# Side-chain replacements in a nanobody against a TfoX N-terminal domain-containing protein

Our target was a TfoX N-terminal domain-containing protein: MKIPHPEKESMDFFQSLVPEDTRVTVRPMFGNISAFVNGNMFFGLFGNDLFLRLSDEDRKGLLRNKGASVLEPMKGRPMKDYVVVPKAWRDRPETVSSWITKALEWSSKLPPKKTKK

The starting nanobody, numbered sequentially along its chain, was: EVQLVESGGGVVQPGGSLRLSCAASGFPVSRLYMYWYRQAAGIERELIASIDDDGDTKYVDSVKGRFTISRDNSENTMYLQMNSLRAEDTGLYYCAAWKQLTPLTGEFYWGQGTLVTVSS

Structure prediction before any mutation:
């Protein structure tokens, strides 16, 4: 499995969209950068791909969009609940932000995890 | 400002070993997330190993069992012990670190790299 480091442009875009919420922290996870609530990852980068963790209903809704895909860092092993937003949404930050809000609210209801790492 | 300087690269035969060092200055390694990346010619650099601020380590499958990442907080230095080296391990090895600035922000820092050549 190859884990490329995100480009500066992708890092800047990710950072511009992180919710300003006292429950949220941002830290790397095995070379990628991600946002967490109560220790649960909900928004992040894998290489230059932005991904979200969503409820099953919202995941299916996002996947209906052209260019959306399942997050699959290891070939043949997709990550449940995780979706990659379309690359075209780089021009539509308000759209991405609305989906990030859905991801944050969903993940905030999950059982807490260890918040450091 | 965090500065990272790699050393320990060289030429080694297949099956051999090398130990890379990443000397950090400007911030304690015990408070950094640190990484080793490698870059073969014509390929984008790839993560191979990480050590977080709690000392938890992770490896990609291609190096697991052969490489060991570690750090010595008193020397402010991270290491990569590379054993059972193979030709495909040849490349430029970079040290990297993430410094947390606020709960929501941080910065990546990079060294210049040290060259490892595995050839018979």
């Amino acid at each position: 499995m190859k884990i490329p480091h995100p480009e500066k442009e992708s890092m800047d875009f990710f950072q511009s969209l992180v919710p300003e919420d006292t429950r949220v922290t941002v830290r790397p996870m095995f070379g990628n950068i991600s946002a967490f609530v109560n220790g649960n990852m909900f928004f992040g980068l894998f290489g230059n791909d932005l991904f979200l963790r969503l409820s099953d209903e919202d995941r299916k809704g996002l996947l209906r969009n052209k260019g959306a895909s399942v997050l699959e860092p290891m070939k043949g092993r997709p990550m449940k609940d995780y979706v990659v937003v379309p690359k075209a949404w780089r021009d539509r930050p308000e759209t991405v932000s609305s989906w990030i809000t859905k991801a944050l609210e969903w993940s905030s209801k999950l059982p807490p995890k260890k918040t450091k790492k | 400002e965090v500065q990272l300087v790699e050393s320990g690269g060289g030429v080694v035969q297949p099956g051999g070993s090398l130990r890379l060092s990443c000397a950090a200055s400007g911030f304690p390694v015990s408070r950094l997330y640190m990484y080793w990346y490698r870059q073969a010619a014509g390929i984008e650099r790839e993560l191979i190993a990480s050590i977080d601020d709690d000392g938890d380590t992770k490896y990609v499958d291609s190096v697991k069992g052969r490489f060991t990442i570690s750090r010595d907080n008193s020397e402010n230095t991270m290491y990569l012990q590379m054993n059972s080296l193979r030709a495909e391990d040849t490349g430029l090895y970079y040290c990297a670190a993430w410094k947390q600035l606020t709960p929501l922000t941080g910065e990546f820092y990079w060294g210049q790299g040290t060259l490892v050549t595995v050839s018979s």

Every structure and binding effect you will meet here was predicted by computation; none was measured.

## 1. Y33M

We began in the binder's CDR1 with Y33M, where tyrosine had rested against target P28. The mutant came out ahead in the prediction and became the parent, the design on which further replacements were made.

Methionine kept P28 and also reached target R27, perhaps because a flexible chain fitted this surface more easily. Elsewhere, binder D53 gained a salt bridge to target K117, and binder F108 met P28.

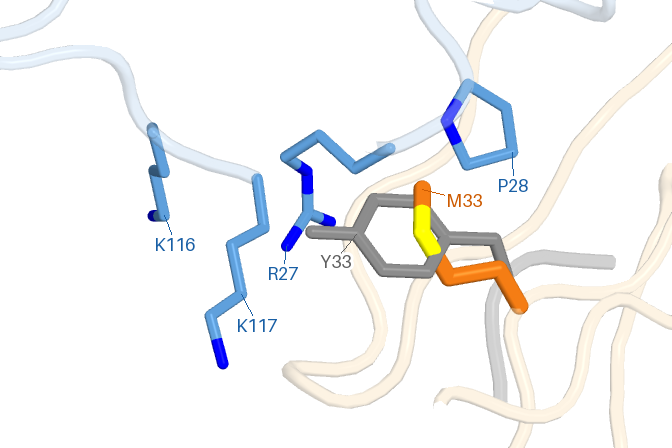
Y33M, with the old side chain in gray, the new one in orange, and target R27, P28, K116 and K117 in blue. The close-ups each come from a single predicted structure, whose polar contacts are dashed; the description keeps to bonds found in a majority of the models.

## 2. W98D

In CDR3, W98D replaced a tryptophan that lay against target P28 and I33. The prediction put this mutant far behind the parent, with no reliable binding pose. A small, charged aspartate probably could not cover that nonpolar patch as the broad ring had.

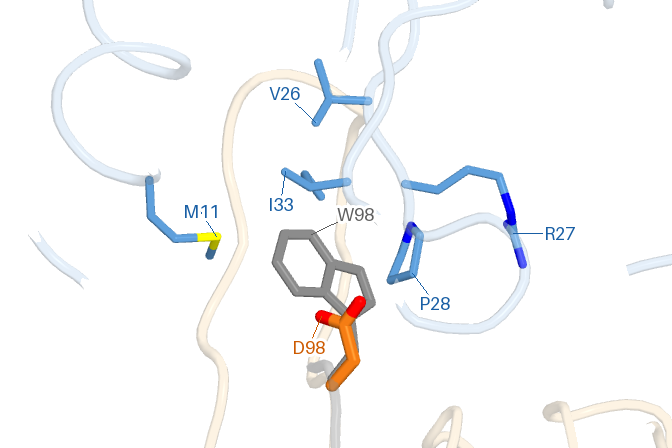
W98D laid onto the parent's pose, near target M11, V26, P28 and I33.

## 3. Q100F+L104V

Next came Q100F+L104V. Binder Q100 had hydrogen-bonded to the backbone of target V26, while L104 touched target V24 and bonded through its backbone to target Q15.

The pair came out far behind in the prediction and could not be placed confidently. Phenylalanine lacks glutamine's hydrogen-bonding amide, and valine has less reach than leucine, so either could have been responsible.

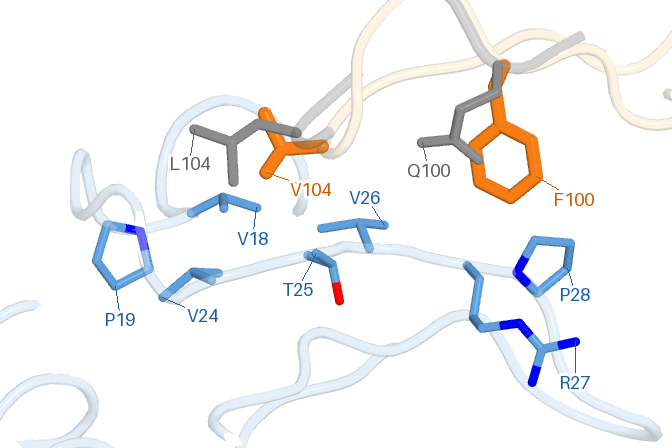
Q100F+L104V, with target V18, V24, V26 and P28.

## 4. D56T

D56T changed a CDR2 aspartate that had no lasting contact with the target. The mutant finished about level in the prediction, so the parent stayed. Threonine found no partner either, which probably explained the indifference, although binder D52 and D53 lost interactions with target K117.

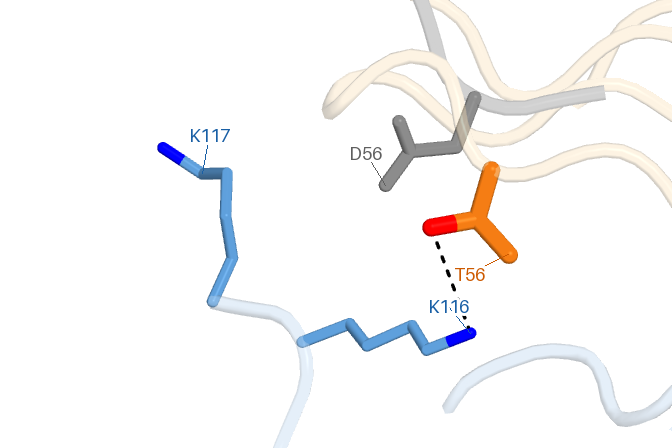
D56T, with target K116 and K117.

## 5. D52R+W98R

D52R+W98R introduced two arginines, where binder D52 had touched target K117 and W98 had covered target P28 and I33. This mutant fell far behind in the prediction, and no dependable pose emerged.

Arginine at 52 might have repelled the lysine. But recall W98D: both charges had now fared badly at 98, consistent with a need for nonpolar surface there.

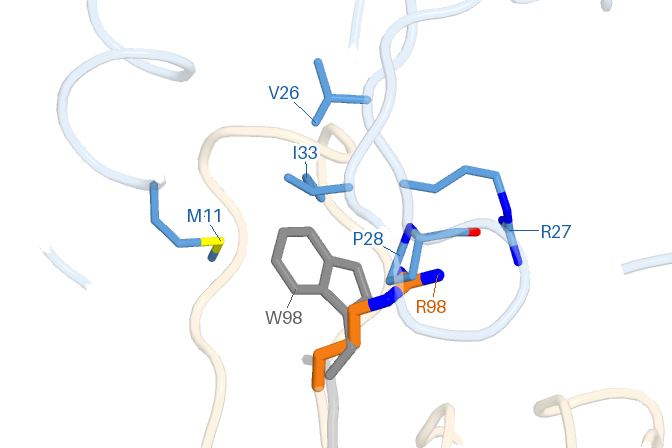
W98R laid onto the parent's pose, near target V26, R27, P28 and I33.

## 6. F108Q

F108Q exchanged a CDR3 ring nestled against target H5, M11 and P28 for an amide. The prediction left it far behind, without a trustworthy pose. A polar group was probably a poor match for the greasy methionine and proline.

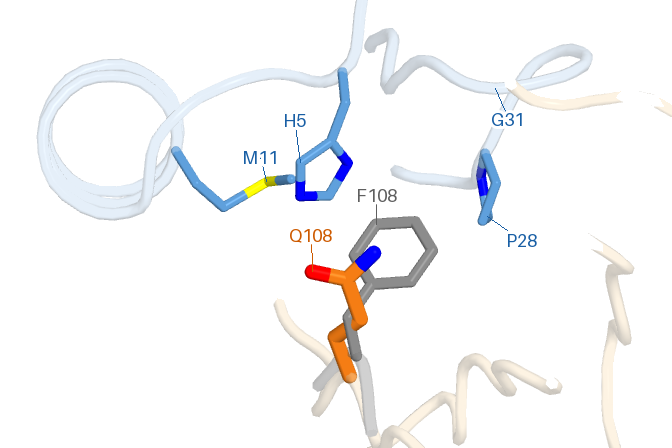
F108Q, with target H5, M11, P28 and G31.

## 7. Y35F+L104R

Now consider Y35F+L104R. In the parent, binder Y35 touched target G31, and L104 had its contact with target V24 and its backbone bond to target Q15. The mutant came out ahead in the prediction, and both replacements were carried forward.

F35 settled against target P28. R104 kept leucine's contacts, added target V18, and hydrogen-bonded to the target backbone at D21 and V24. Arginine plausibly did two jobs, packing with its stem and bonding with its tip, though this pair alone could not assign the credit.

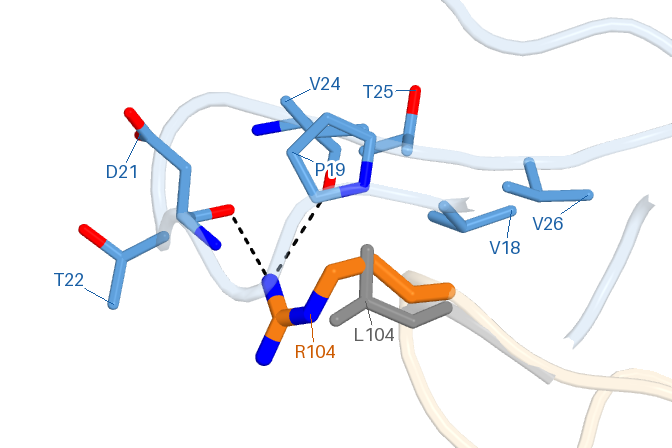
L104R, with target V18, D21, T22 and V24.

## 8. F35H+D56Y

F35H+D56Y altered the binder's ring on target P28 and an aspartate that only grazed target K116. In the prediction it was roughly a tie, and the parent was kept.

H35 only brushed P28, and Y56 made no persistent contact. Position 35 apparently tolerated a smaller, more polar ring, at least in this combination.

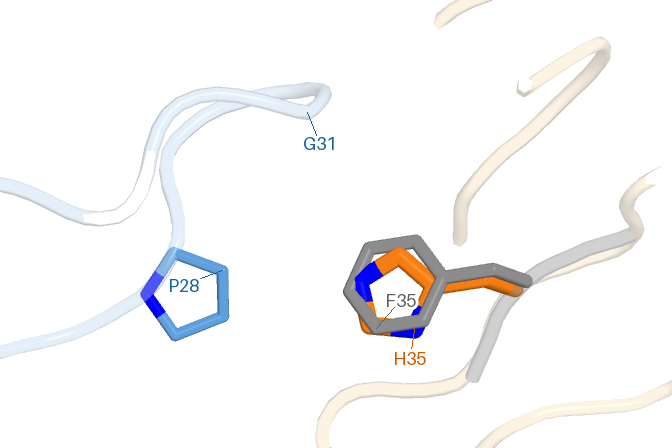
F35H, with target P28 and G31.

## 9. M33Y+F108L

M33Y+F108L restored the original tyrosine where methionine touched target P28, and put leucine where phenylalanine met target H5, M11 and P28. This pair moved ahead in the prediction and became the parent.

Y33 held P28, while L108 only skimmed target P6 and M11. Binder R45 gained packing and a backbone hydrogen bond with target H5, and binder D54 formed a salt bridge to target K117. Hydrogen bonds from binder Y37 to H5 and from R104 to target Q15 disappeared.

Why would undoing an earlier gain help? It may not have, since the replacements came together. Leucine, unlike glutamine, kept position 108 nonpolar and may have let its neighbors settle differently.

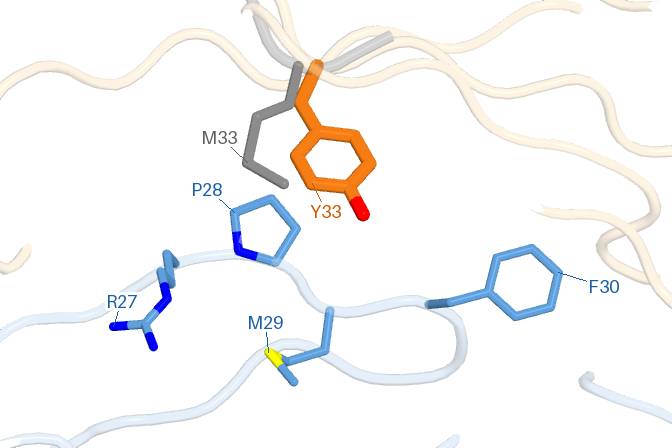
M33Y, with target R27, P28, M29 and F30.

## 10. G106A

G106A added a methyl group to a CDR3 glycine whose backbone hydrogen-bonded to target Q15. It came out behind in the prediction.

Alanine lost that bond and made only glancing contact with target M11, Q15 and I33. Binder R104 and T105 picked up Q15, but F35 slipped off target P28 and W98 off target V26. The loop probably relied on glycine's small size or backbone freedom.

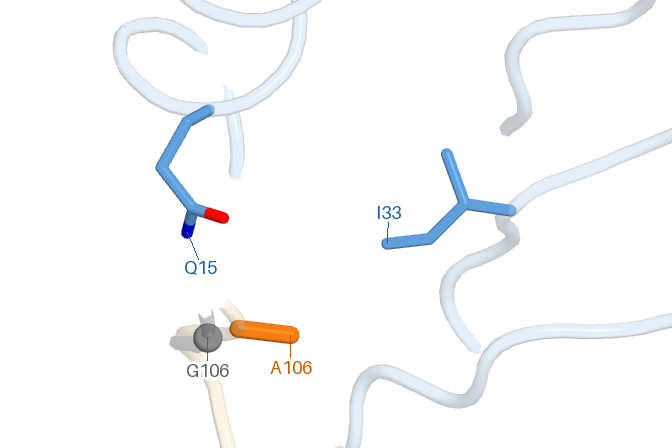
G106A, with target Q15 and I33.

## 11. Y59F+Q100Y

Y59F+Q100Y changed a CDR2 tyrosine at the fringe of target F30, along with the glutamine bonded to the backbone of target V26. The mutant landed far behind in the prediction.

Yet F59 still grazed F30, and Y100 both bonded to and leaned on V26. Elsewhere, binder D52 gained a salt bridge to target R27, while binder F35, D53 and W98 lost interactions with target P28, K117 and V26, respectively. The bulky Y100 may have disturbed its neighbors, but the contacts did not readily explain so large a drop.

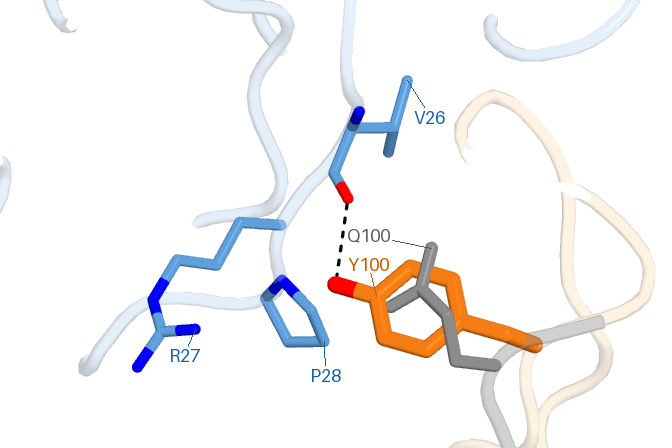
Q100Y, with target V26, R27 and P28.

## 12. D54W+R104W

D54W+R104W put tryptophans in place of two charged binder residues. D54 had paired with target K117, and R104 had engaged target V18, D21 and V24.

The prediction placed the mutant far behind and offered no convincing pose. Tryptophan could reproduce neither the salt bridge nor arginine's multiple hydrogen bonds, and either loss, or simple bulk, might have mattered.

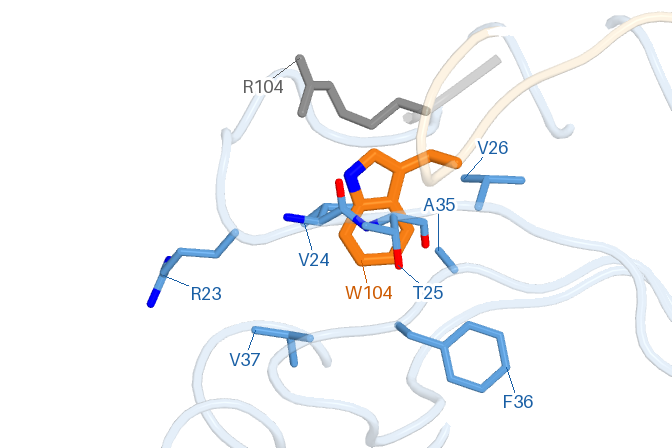
R104W laid onto the parent's pose, near target R23, V24, V26 and F36.

## 13. Q100M+G106E

Q100M+G106E involved two hydrogen-bonding positions in CDR3, one linked to target V26 and the other to target Q15. It trailed far behind in the prediction, with its placement uncertain.

Methionine lacked the amide, and glutamate probably crowded a site where even alanine had been unfavorable. Their effects could not be separated.

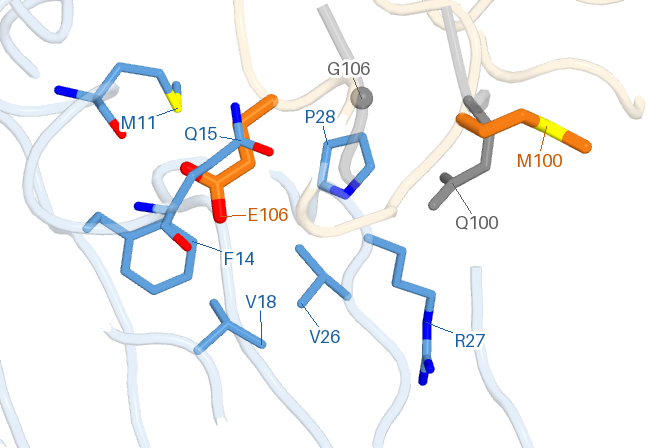
Q100M+G106E laid onto the parent's pose, near target M11, F14, Q15 and V26.

## 14. R104L

R104L brought back the starting leucine, where arginine lay along target V18, D21 and V24 and bonded to the backbone of the latter two. The reversal came out behind in the prediction.

Leucine retained only V24. Here we had position 104 in isolation: arginine was favored in this parent, probably for its reach and hydrogen bonds.

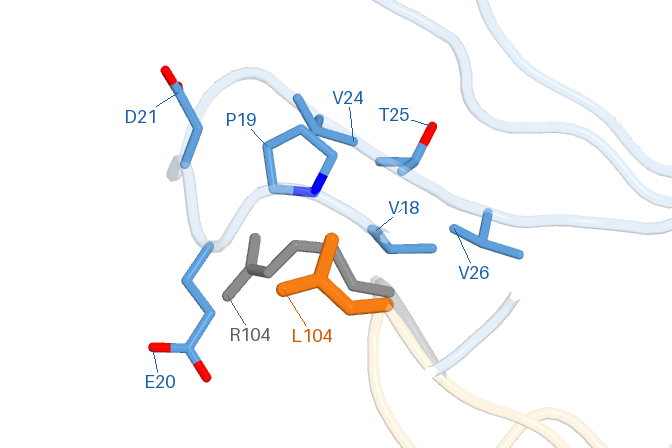
R104L, with target V18, D21 and V24.

## 15. Y33T+P103I

Before Y33T+P103I, binder Y33 rested on target P28, and P103 shared a backbone-to-backbone hydrogen bond with target V26. Mutant and parent ran about even in the prediction, and neither replacement was kept.

Both contacts survived, although binder D53 lost its salt bridge and R104 lost part of its hold on target D21 and V24. Position 103 was probably forgiving because its bond needed only the main chain.

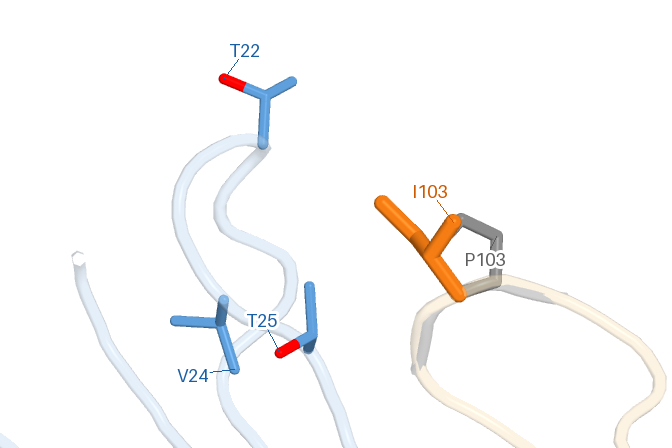
P103I, with target T22, V24 and T25.

## 16. F35G+R104L

F35G+R104L removed the binder's ring from target P28 and its arginine from target V18, D21 and V24. This combination ended far behind in the prediction.

The nanobody adopted a different pose, with G35 just reaching target F30 and L104 on another target patch that included M41, F51 and Y82. Because R104L alone had cost less, losing the ring probably helped unseat the binder.

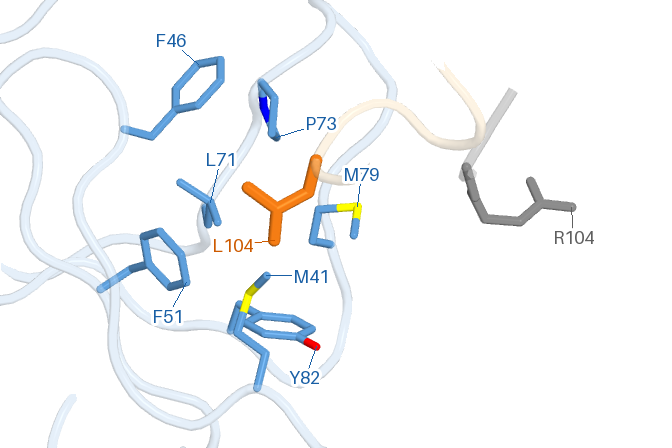
R104L with the parent laid onto the new pose, near target M41, F51, L71 and Y82.

## 17. D52N+Q100Y

D52N+Q100Y neutralized the binder's aspartate beside target K117 and again replaced the glutamine bonded to target V26. The prediction had it behind the parent.

N52 made no stable contact, and Y100 lay on target P28 without the V26 bond. Binder D53 and D54 lost their salt bridges to K117. Binder W98 lost V26, as in the other Q100Y mutant, suggesting that tyrosine disturbed the nearby packing.

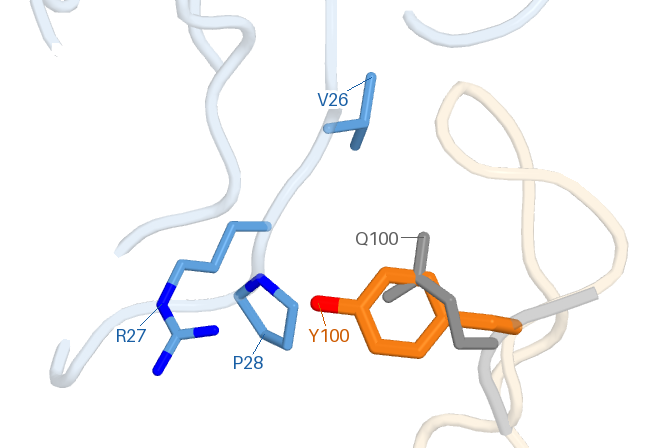
Q100Y beside target V26, R27 and P28.

## What the predictions favored

The best design was mutant 9, which differed from the start by Y35F+L104R+F108L and came out far ahead of it, with a confidently predicted interface.

Its sequence was: EVQLVESGGGVVQPGGSLRLSCAASGFPVSRLYMFWYRQAAGIERELIASIDDDGDTKYVDSVKGRFTISRDNSENTMYLQMNSLRAEDTGLYYCAAWKQLTPRTGELYWGQGTLVTVSS

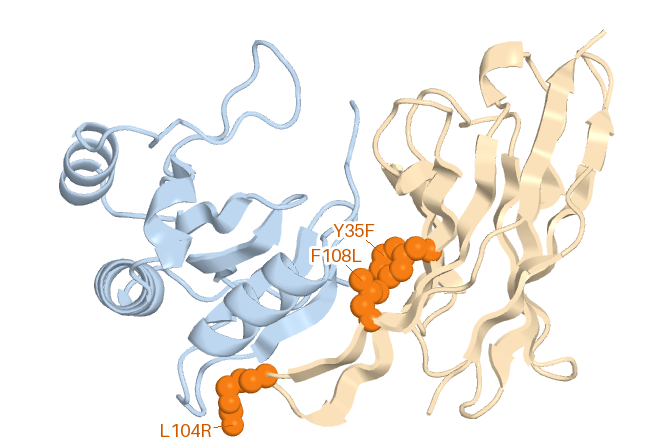
The final complex, with the target in pale blue, the binder in pale orange, and the side chains of Y35F+L104R+F108L as orange spheres.

So what did this target want? The predictions favored nonpolar cover around target P28 and I33, led by binder W98 and supported by a ring at 35 and a hydrophobic residue at 108. Along the target stretch from Q15 to V26, they favored arginine at binder position 104 and glycine at 106. Glutamine seemed preferable at 100, though it was never replaced alone.

Around that center, binder Y37, R45 and W110 met target H5, and binder L47, S50, K58 and V60 surrounded target F30, but none of these was varied. The acidic binder residues at 52 to 54 faced target K117, where some contacts could be lost at little predicted cost.

Binder positions 33, 56 and 103 appeared to allow variety. The changes to avoid, according to the predictions, were charge at 98, a polar amide at 108, added bulk at 106, and giving up the arginine at 104, especially together with the ring at 35.